The site on this Hpt domain protein from Bermanella posed a mixed chemical problem. Its largely helical surface set greasy methionine, leucine and isoleucine side chains beside acidic ones, so a nanobody had to cover the hydrophobic parts without stranding the charges. All structures were computed, as was every judgment of whether an edit strengthened or weakened binding; nothing was measured.

Target sequence: MSSIDQHQMSELKEIMEDDFQDLIDTYLRDTERKLSDIQQALDAGDSQKVGELAHSLKGASANICALPLSELCATLERQGKSNDLQSSPQILQSIQTEYQSVKTALNQL

Starting nanobody: QVQLQESGGGLVQPGGSLRLSCAASGTDFSYFFMGWYRQAPGKERELVASILGRKRIKYAESVEGRFTISRDNVKNTLYLQMNSLKPEDTAMYYCRDEFYDSWGQGTQVTVSS

Modelled complex:
């Protein structure tokens, strides 16, 4: 499966017109900051913060047509909400790997 | 995280006007994916108006022609101009950042003679 749904992305680009690049730049910048924040929350054992940050990333990734990334974020969100962070470092690593694929795809638009 | 604070609600007579504001603060503000929702007593929360990008504006059928959504990206503020208000517009009005799925606390609008 593609990291970005190309059909949905074409529709988003048409809707956003001149704003499309600013949206992409905002998403990339904010996501990198949030990934750092999630790592810090994990290091502190702050499961509520992990869940909140993952929720935000899940929504943003779905809106940018990055459904595989959004699904990984949903997993991390559930772990944070259930206060069960045992697998969360591995999920965060998968998120970071998938994000790099998303970033590459978004930069090629 | 994004924090949304609504204001501008109040009591108004039928046919009157109100302008709601939603001030956004924090580092996660999405400039282009915003909406207004409302919840009347005993009803589910419903979309009133949304902005996606510069041109994708949607209105609930019940408010089209009477309400206008707009935003000021310099002030990070979303507006809802409500004209020709009716008693059925009485509800708690909420601002939402659609991109991050964040909600404000709401502002009450009451339309009563």
């Amino acid at each position: 499966m593609s990291s970005i749904d190309q059909h949905q992305m074409s529709e988003l680009k048409e809707i956003m017109e001149d704003d499309f690049q600013d949206l992409i730049d905002t998403y990339l910048r904010d996501t990198e900051r949030k990934l750092s924040d999630i790592q810090q929350a994990l290091d502190a054992g702050d499961s509520q913060k992990v869940g909140e940050l993952a929720h935000s990333l899940k929504g943003a990734s779905a809106n940018i047509c990055a459904l595989p990334l959004s699904e990984l974020c949903a997993t991390l969100e559930r772990q944070g909400k259930s206060n069960d962070l045992q697998s969360s470092p591995q999920i965060l690593q998968s998120i970071q790997t998938e994000y790099q694929s998303v970033k590459t795809a978004l930069n090629q638009l | 995280q994004v924090q949304l604070q609504e204001s501008g609600g109040g009591l108004v007579q039928p046919g009157g006007s109100l302008r709601l504001s939603c001030a956004a603060s924090g580092t996660d503000f999405s400039y282009f994916f915003m909406g207004w929702y409302r919840q009347a007593p005993g009803k589910e929360r419903e979309l009133v108006a949304s902005i996606l990008g510069r041109k994708r504006i949607k209105y609930a059928e019940s408010v089209e022609g009477r309400f206008t959504i707009s935003r000021d990206n310099v002030k990070n503020t979303l507006y809802l101009q409500m004209n020709s208000l009716k008693p059925e517009d009485t509800a708690m009005y909420y601002c939402r950042d659609e991109f991050y799925d964040s909600w404000g606390q709401g502002t009450q609008v009451t339309v009563s003679s």

Residues are numbered sequentially along each chain, without an antibody numbering scheme. The nanobody's binding loops are CDR1, CDR2 and CDR3.

## Design 1

The edits were arginine 54 to lysine in CDR2 and phenylalanine 99 to isoleucine in CDR3. Arg54 had formed a salt bridge with target Asp19; Phe99 had packed against target Leu23, Tyr27, Ala60 and Asn63, its backbone hydrogen-bonding to the last two. The predicted binding outlook was strongly negative compared with the start. No reliable pose emerged. Lysine kept the charge, so the lost ring was the likelier cause.

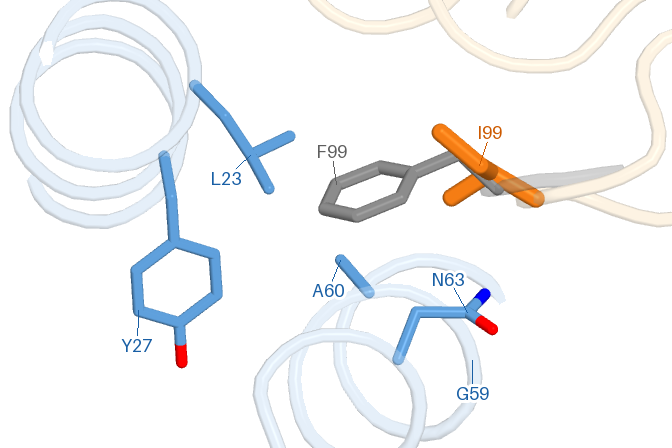
Phenylalanine 99 to isoleucine near target Leu23, Tyr27, Ala60 and Asn63, with the old side chain gray, the new orange and the target blue. Dashes in these pictures mark polar contacts in a single prediction; some don't hold up in repeat predictions, and the text doesn't count them.

## Design 2

Glycine 53 to proline came with aspartate 101 to glutamate. Gly53 (CDR2) had grazed target Met16 and Asp19; Asp101 (CDR3) had hydrogen-bonded to target His55. The pair was predicted to hurt binding badly. Its placement was uncertain, leaving either backbone restriction or the longer acid as a possible cause.

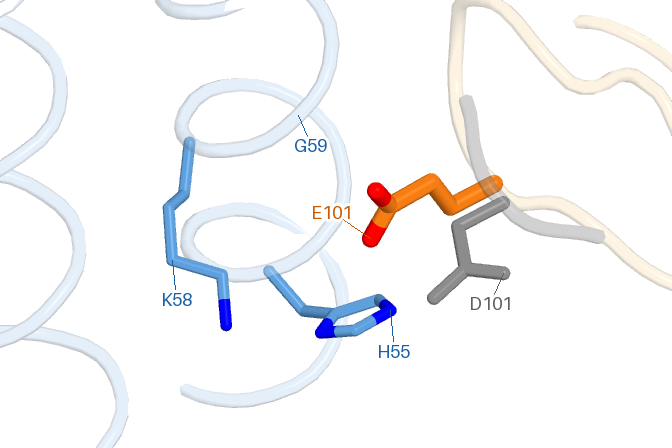
Aspartate 101 to glutamate near target His55, Lys58 and Gly59.

## Design 3

Glycine 53 to serine and phenylalanine 99 to leucine altered the glancing contact with target Met16 and the ring against target Leu23. The variant showed greatly reduced predicted binding and no dependable pose. Leucine, though hydrophobic, may have been a poor substitute for a flat ring.

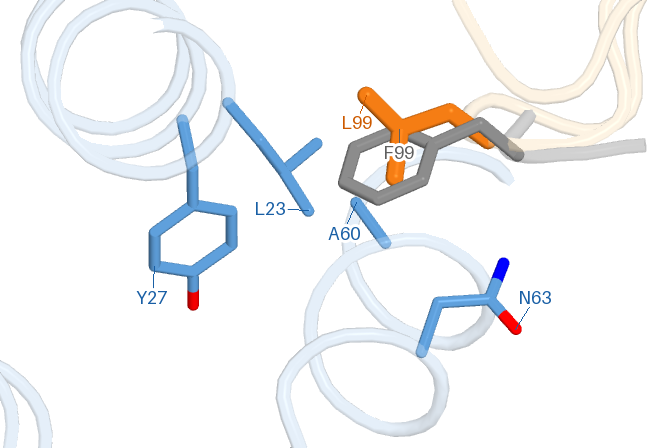
Phenylalanine 99 to leucine near target Leu23, Tyr27, Ala60 and Asn63.

## Design 4

Phenylalanine 33 to threonine replaced a CDR1 ring lying against target Met16, Leu23 and Asn63. Introducing it sharply lowered predicted affinity. The complex was poorly defined, probably because a small polar side chain could not cover that greasy patch.

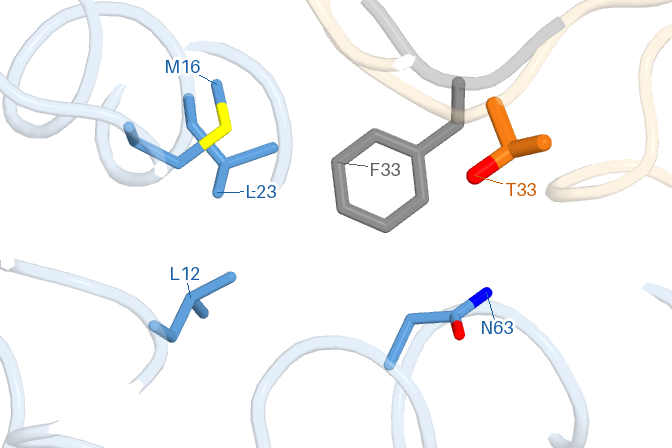
Phenylalanine 33 to threonine near target Leu12, Met16, Leu23 and Asn63.

## Design 5

The edits were phenylalanine 32 to tryptophan and arginine 54 to proline. Phe32 (CDR1) had touched target Met16, Asp19 and Asp22, while Arg54 paired with that same Asp19. The modelled outlook was positive, and this became the best design so far. Trp32 also reached target Leu23 and hydrogen-bonded to Asp19; Pro54 rested on target Met16. Tryptophan's ring NH plausibly compensated for the lost salt bridge, though the edits shared the credit.

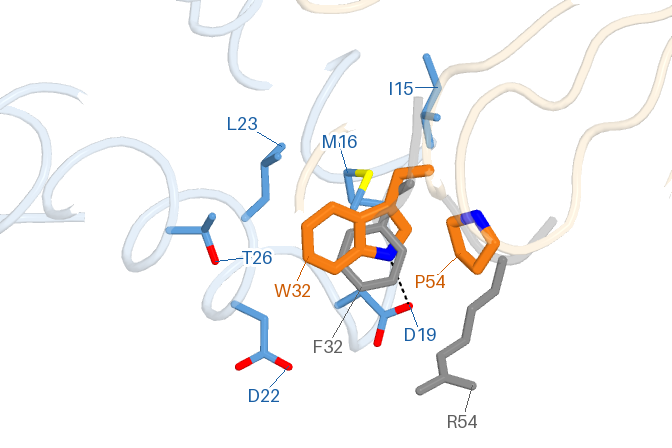
Phenylalanine 32 to tryptophan and arginine 54 to proline near target Met16, Asp19, Asp22 and Leu23.

## Design 6

Phenylalanine 99 to leucine was paired with aspartate 101 to threonine. Phe99 by then also touched target Ile64, and Asp101 lay against target His55. The edits were predicted to harm binding severely. No credible pose remained, and either CDR3 change could have been responsible.

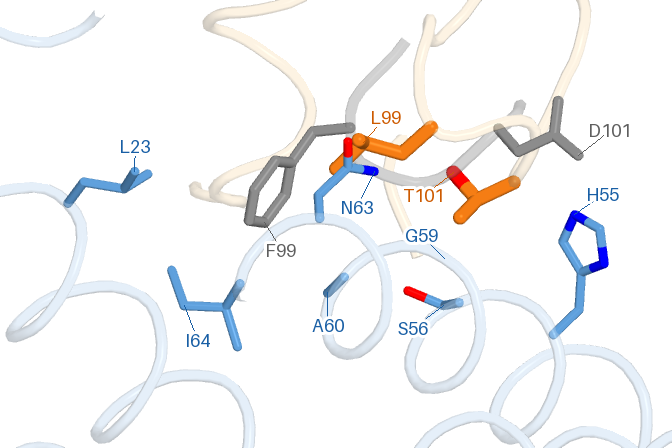
Phenylalanine 99 to leucine and aspartate 101 to threonine, overlaid on the earlier pose near target Leu23, His55 and Ile64.

## Design 7

Aspartate 101 to proline changed the residue held to target His55 by a backbone hydrogen bond. The variant showed much weaker computed binding. Pro101 touched target Gly59 instead, and binder Phe99 lost its backbone bond to target Ala60. Proline, lacking both an acid and a backbone NH, probably unsettled the loop.

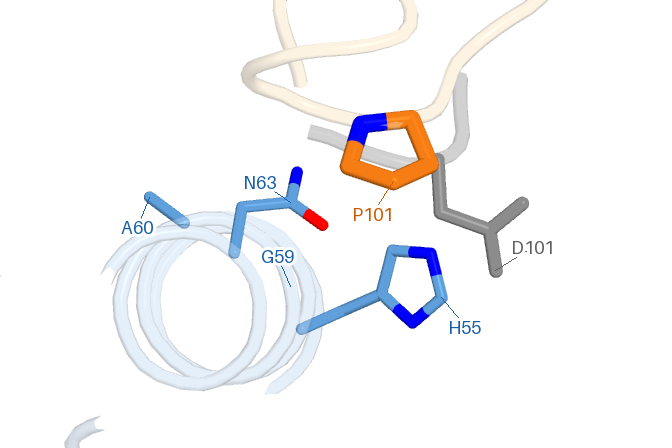
Aspartate 101 to proline near target His55, Gly59 and Ala60.

## Design 8

Phenylalanine 99 to isoleucine and aspartate 101 to serine altered the contacts around target Ala60 and His55. Introducing them greatly lowered expected affinity. The pose was unreliable; both smaller side chains may have left CDR3 poorly anchored.

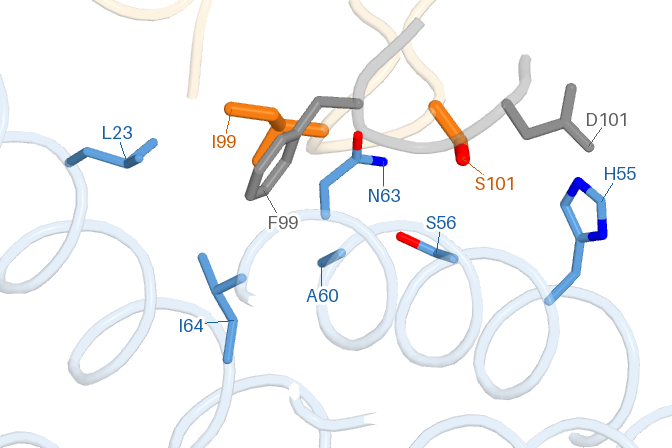
Phenylalanine 99 to isoleucine and aspartate 101 to serine near target His55, Ala60 and Ile64.

## Design 9

The edits were arginine 56 to asparagine and phenylalanine 99 to histidine. Arg56 (CDR2) had only brushed target Ile15, whereas Phe99 sat against target Leu23 and Ile64. The predicted outlook was very poor, with no trustworthy pose. Histidine's smaller, polar ring may have suited those hydrophobic neighbors badly.

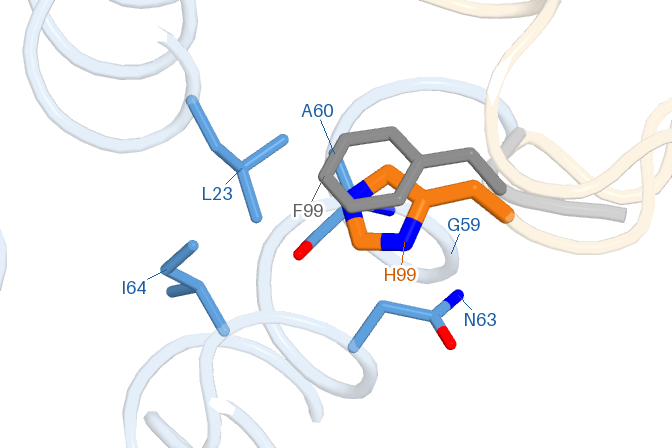
Phenylalanine 99 to histidine, overlaid on the earlier pose near target Leu23, Ala60 and Ile64.

## Design 10

Tryptophan 32 to lysine came with glutamate 98 to lysine. Trp32 had spanned target Met16, Asp19, Asp22 and Leu23; Glu98 (CDR3) had made a backbone hydrogen bond to target Asn63. The pair was predicted to hurt binding heavily. No convincing complex formed, suggesting that positive charge near the target's acids could not replace ring packing.

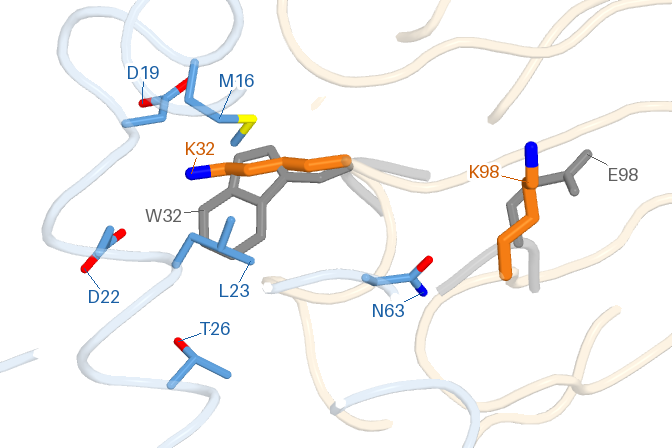
Tryptophan 32 to lysine and glutamate 98 to lysine near target Asp19, Asp22, Leu23 and Asn63.

## Design 11

Tyrosine 31 to isoleucine changed a CDR1 residue with no lasting target contact. The variant showed improved predicted binding and was carried forward. Ile31 made no lasting contact either, so the interface did not explain the gain.

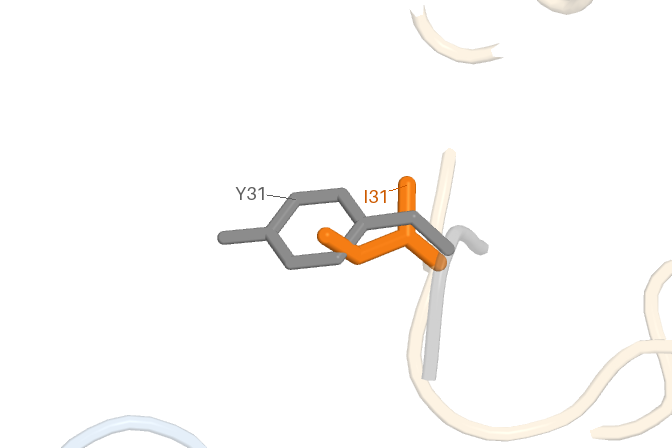
Tyrosine 31 to isoleucine, with no target residue close enough to draw.

## Design 12

Glycine 53 to tyrosine added a ring where the binder had skimmed target Ile15 and Met16. Introducing it lowered modelled affinity steeply. Tyr53 packed against both, but binder Phe33 lost Met16. The ring may have crowded Phe33, or the loop may have needed glycine's flexibility.

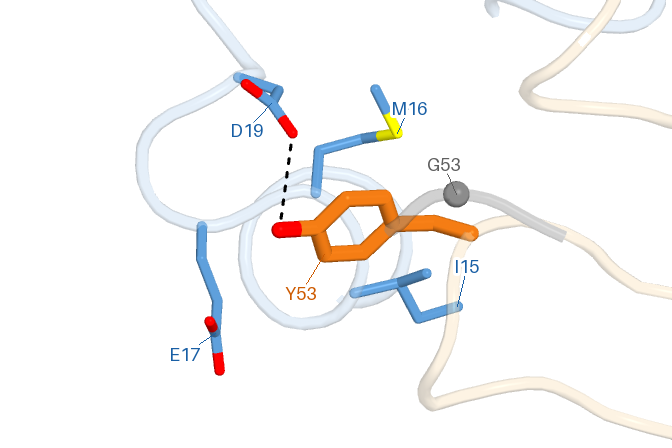
Glycine 53 to tyrosine near target Ile15, Met16, Glu17 and Asp19.

## Design 13

The edits were threonine 27 to isoleucine, phenylalanine 29 to tyrosine, leucine 52 to isoleucine and glutamate 98 to aspartate. Thr27 had grazed target Asp30 and Arg33, Phe29 had lacked stable contacts, Leu52 had brushed target Ile15, and Glu98's backbone had bonded to target Asn63. The predicted outlook was positive, and all four were kept. Tyr29 met target Thr26, Ile52 packed on Ile15, Asp98 retained the backbone bond, and Ile27 made no steady contact. Added packing may have helped, but no edit was isolated.

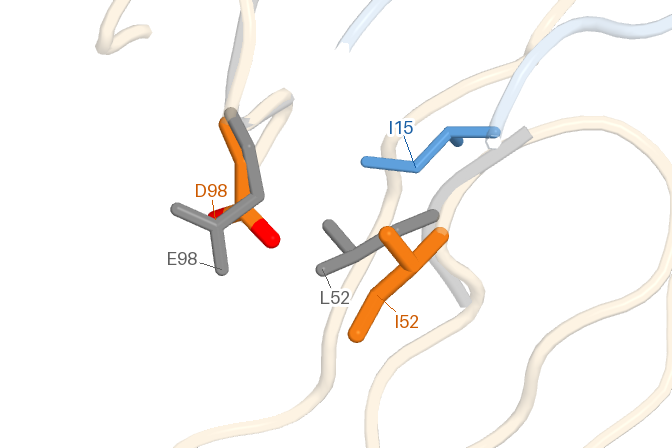
Glutamate 98 to aspartate and leucine 52 to isoleucine, with target Ile15.

## Design 14

This design combined aspartate 28 to proline, phenylalanine 33 to tryptophan, lysine 55 to tyrosine and tyrosine 100 to phenylalanine. Asp28 and Lys55 had formed salt bridges with target Arg33 and Glu17, respectively. Phe33 had covered target Met16 and Leu23, and Tyr100 had hydrogen-bonded to target Asp30. The set was predicted to damage binding greatly. Trp33 and Phe100 found other packing, but both salt bridges and the Asp30 bond vanished, as did hydrogen bonds from binder Trp32, Asp98 and Phe99. Packing apparently could not repay those polar losses.

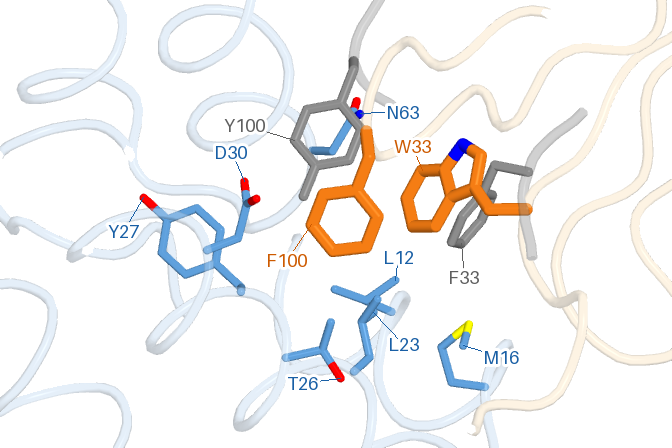
Tyrosine 100 to phenylalanine and phenylalanine 33 to tryptophan near target Leu12, Leu23, Tyr27 and Asp30.

## Design 15

The edits were proline 54 to arginine, arginine 56 to tyrosine, aspartate 98 to proline and phenylalanine 99 to tyrosine. The first two positions had touched target Met16 and Ile15; the others had backbone bonds to target Asn63. The variant showed far weaker predicted binding. With no settled pose, disturbed CDR3 geometry was only one possible explanation.

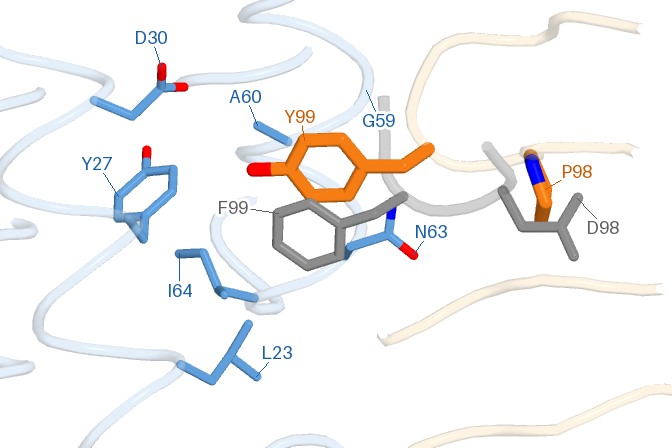
Phenylalanine 99 to tyrosine and aspartate 98 to proline near target Leu23, Ala60 and Asn63.

## Design 16

Isoleucine 52 to lysine and phenylalanine 99 to tyrosine altered residues touching target Ile15 and the Leu23–Ile64 patch, respectively. Introducing them markedly lowered predicted affinity. Lys52 still touched Ile15, but Tyr99 lost Leu23, Ile64 and the backbone bond to target Asn63. Its hydroxyl probably fitted the hydrophobic recess poorly, though lysine may have contributed.

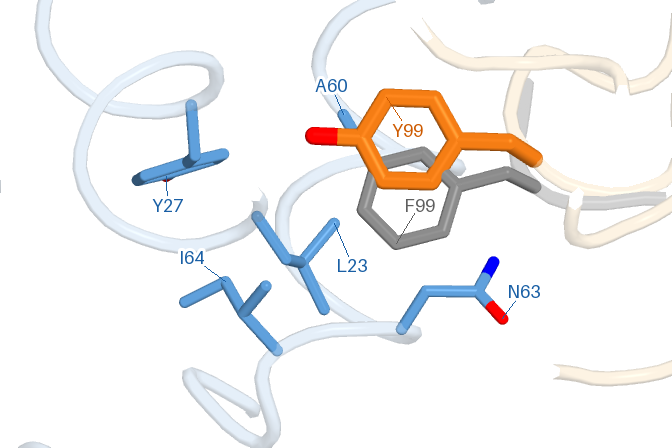
Phenylalanine 99 to tyrosine near target Leu23, Asn63 and Ile64.

## Design 17

Tryptophan 32 to phenylalanine restored the original residue where the larger ring had packed broadly and hydrogen-bonded to target Asp19. The computed outlook was negative. Phe32 merely grazed Asp19, and binder Tyr100 stopped packing on target Asp30. This lone reversal supported a role for tryptophan's size and NH.

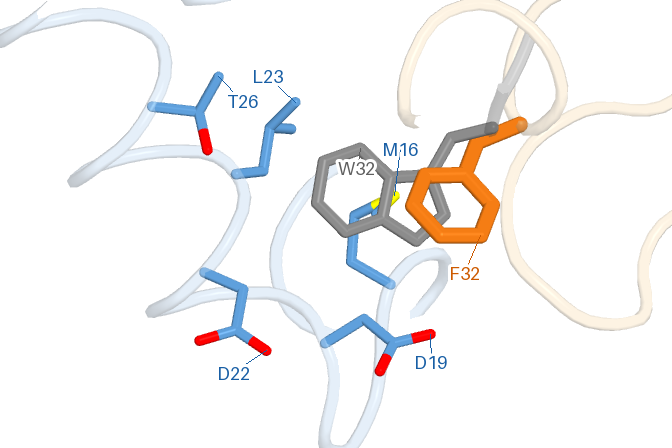
Tryptophan 32 to phenylalanine near target Met16, Asp19, Asp22 and Leu23.

## Design 18

Serine 30 to proline came with isoleucine 52 to serine. Ser30 (CDR1) had no persistent contact; Ile52 had rested on target Ile15. The pair was predicted to help binding and became the best design so far. Pro30 stayed off the target and Ser52 only brushed Ile15, yet binder Trp32 gained target Thr26 and binder Pro54 gained target Glu17. The loops may have settled more favorably.

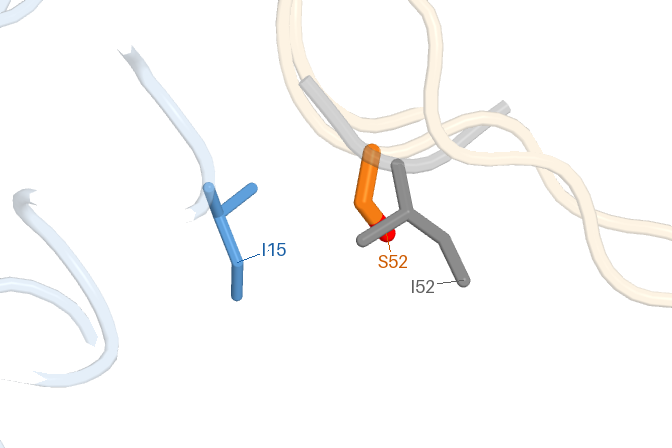
Isoleucine 52 to serine beside target Ile15.

## Design 19

Phenylalanine 99 to valine shrank the residue touching target Leu23, Tyr27, Ala60, Asn63 and Ile64. The variant showed drastically reduced predicted binding. Val99 touched only Asn63, the backbone bonds from binder positions 98 and 99 disappeared, and binder Phe33 lost Leu23. The ring had probably both filled the recess and positioned the loop.

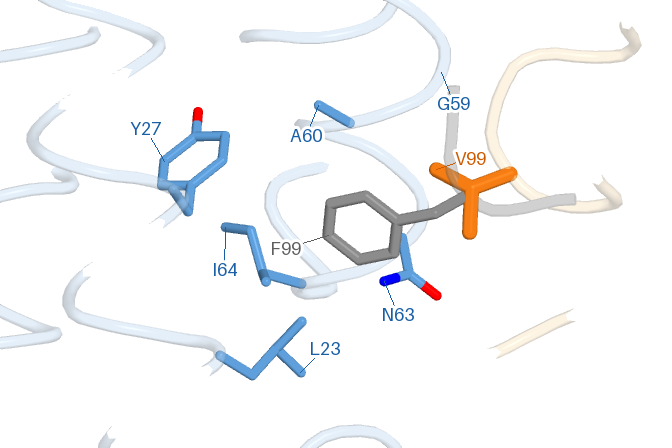
Phenylalanine 99 to valine near target Leu23, Tyr27, Ala60, Asn63 and Ile64.

## What the predictions favored

Design 18 was the overall best, with a confidently modelled interface and far better predicted binding than the start. It carried Ile27, Tyr29, Pro30, Ile31, Trp32, Ser52, Pro54 and Asp98.

Final nanobody: QVQLQESGGGLVQPGGSLRLSCAASGIDYPIWFMGWYRQAPGKERELVASISGPKRIKYAESVEGRFTISRDNVKNTLYLQMNSLKPEDTAMYYCRDDFYDSWGQGTQVTVSS

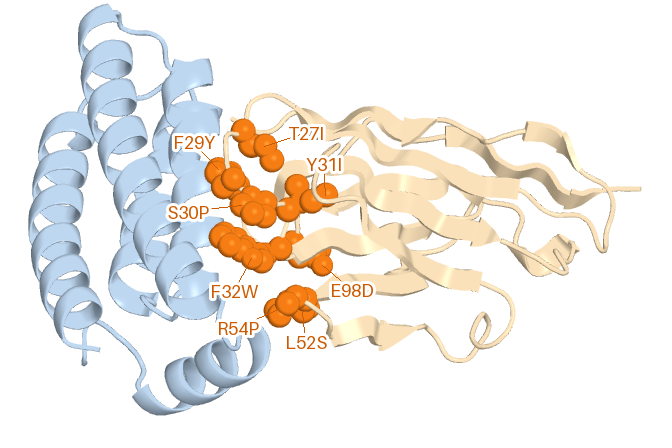
The final complex, with the target pale blue, the binder pale orange and side chains differing from the start as orange spheres.

The predictions favored an aromatic core on the binder: Phe99 against target Leu23, Tyr27, Ala60 and Ile64, Phe33 over target Leu12, Ile15, Met16 and Leu23, and Trp32 combining broad packing with a hydrogen bond to target Asp19. Around it, they favored Asp101 at target His55 and CDR3 backbone bonds to target Ala60 and Asn63. Binder Tyr100 with target Asp30 and binder Lys55 with target Glu17 looked worth keeping, though neither was tested alone. Binder position 52 did not need bulk, nor position 54 a charge.

They disfavored smaller side chains at binder positions 32 and 33, and every replacement tried for Phe99, Gly53 or Asp101, although many of those came alongside other edits. Extra packing was best avoided wherever it displaced the core rings or cost their neighboring hydrogen bonds.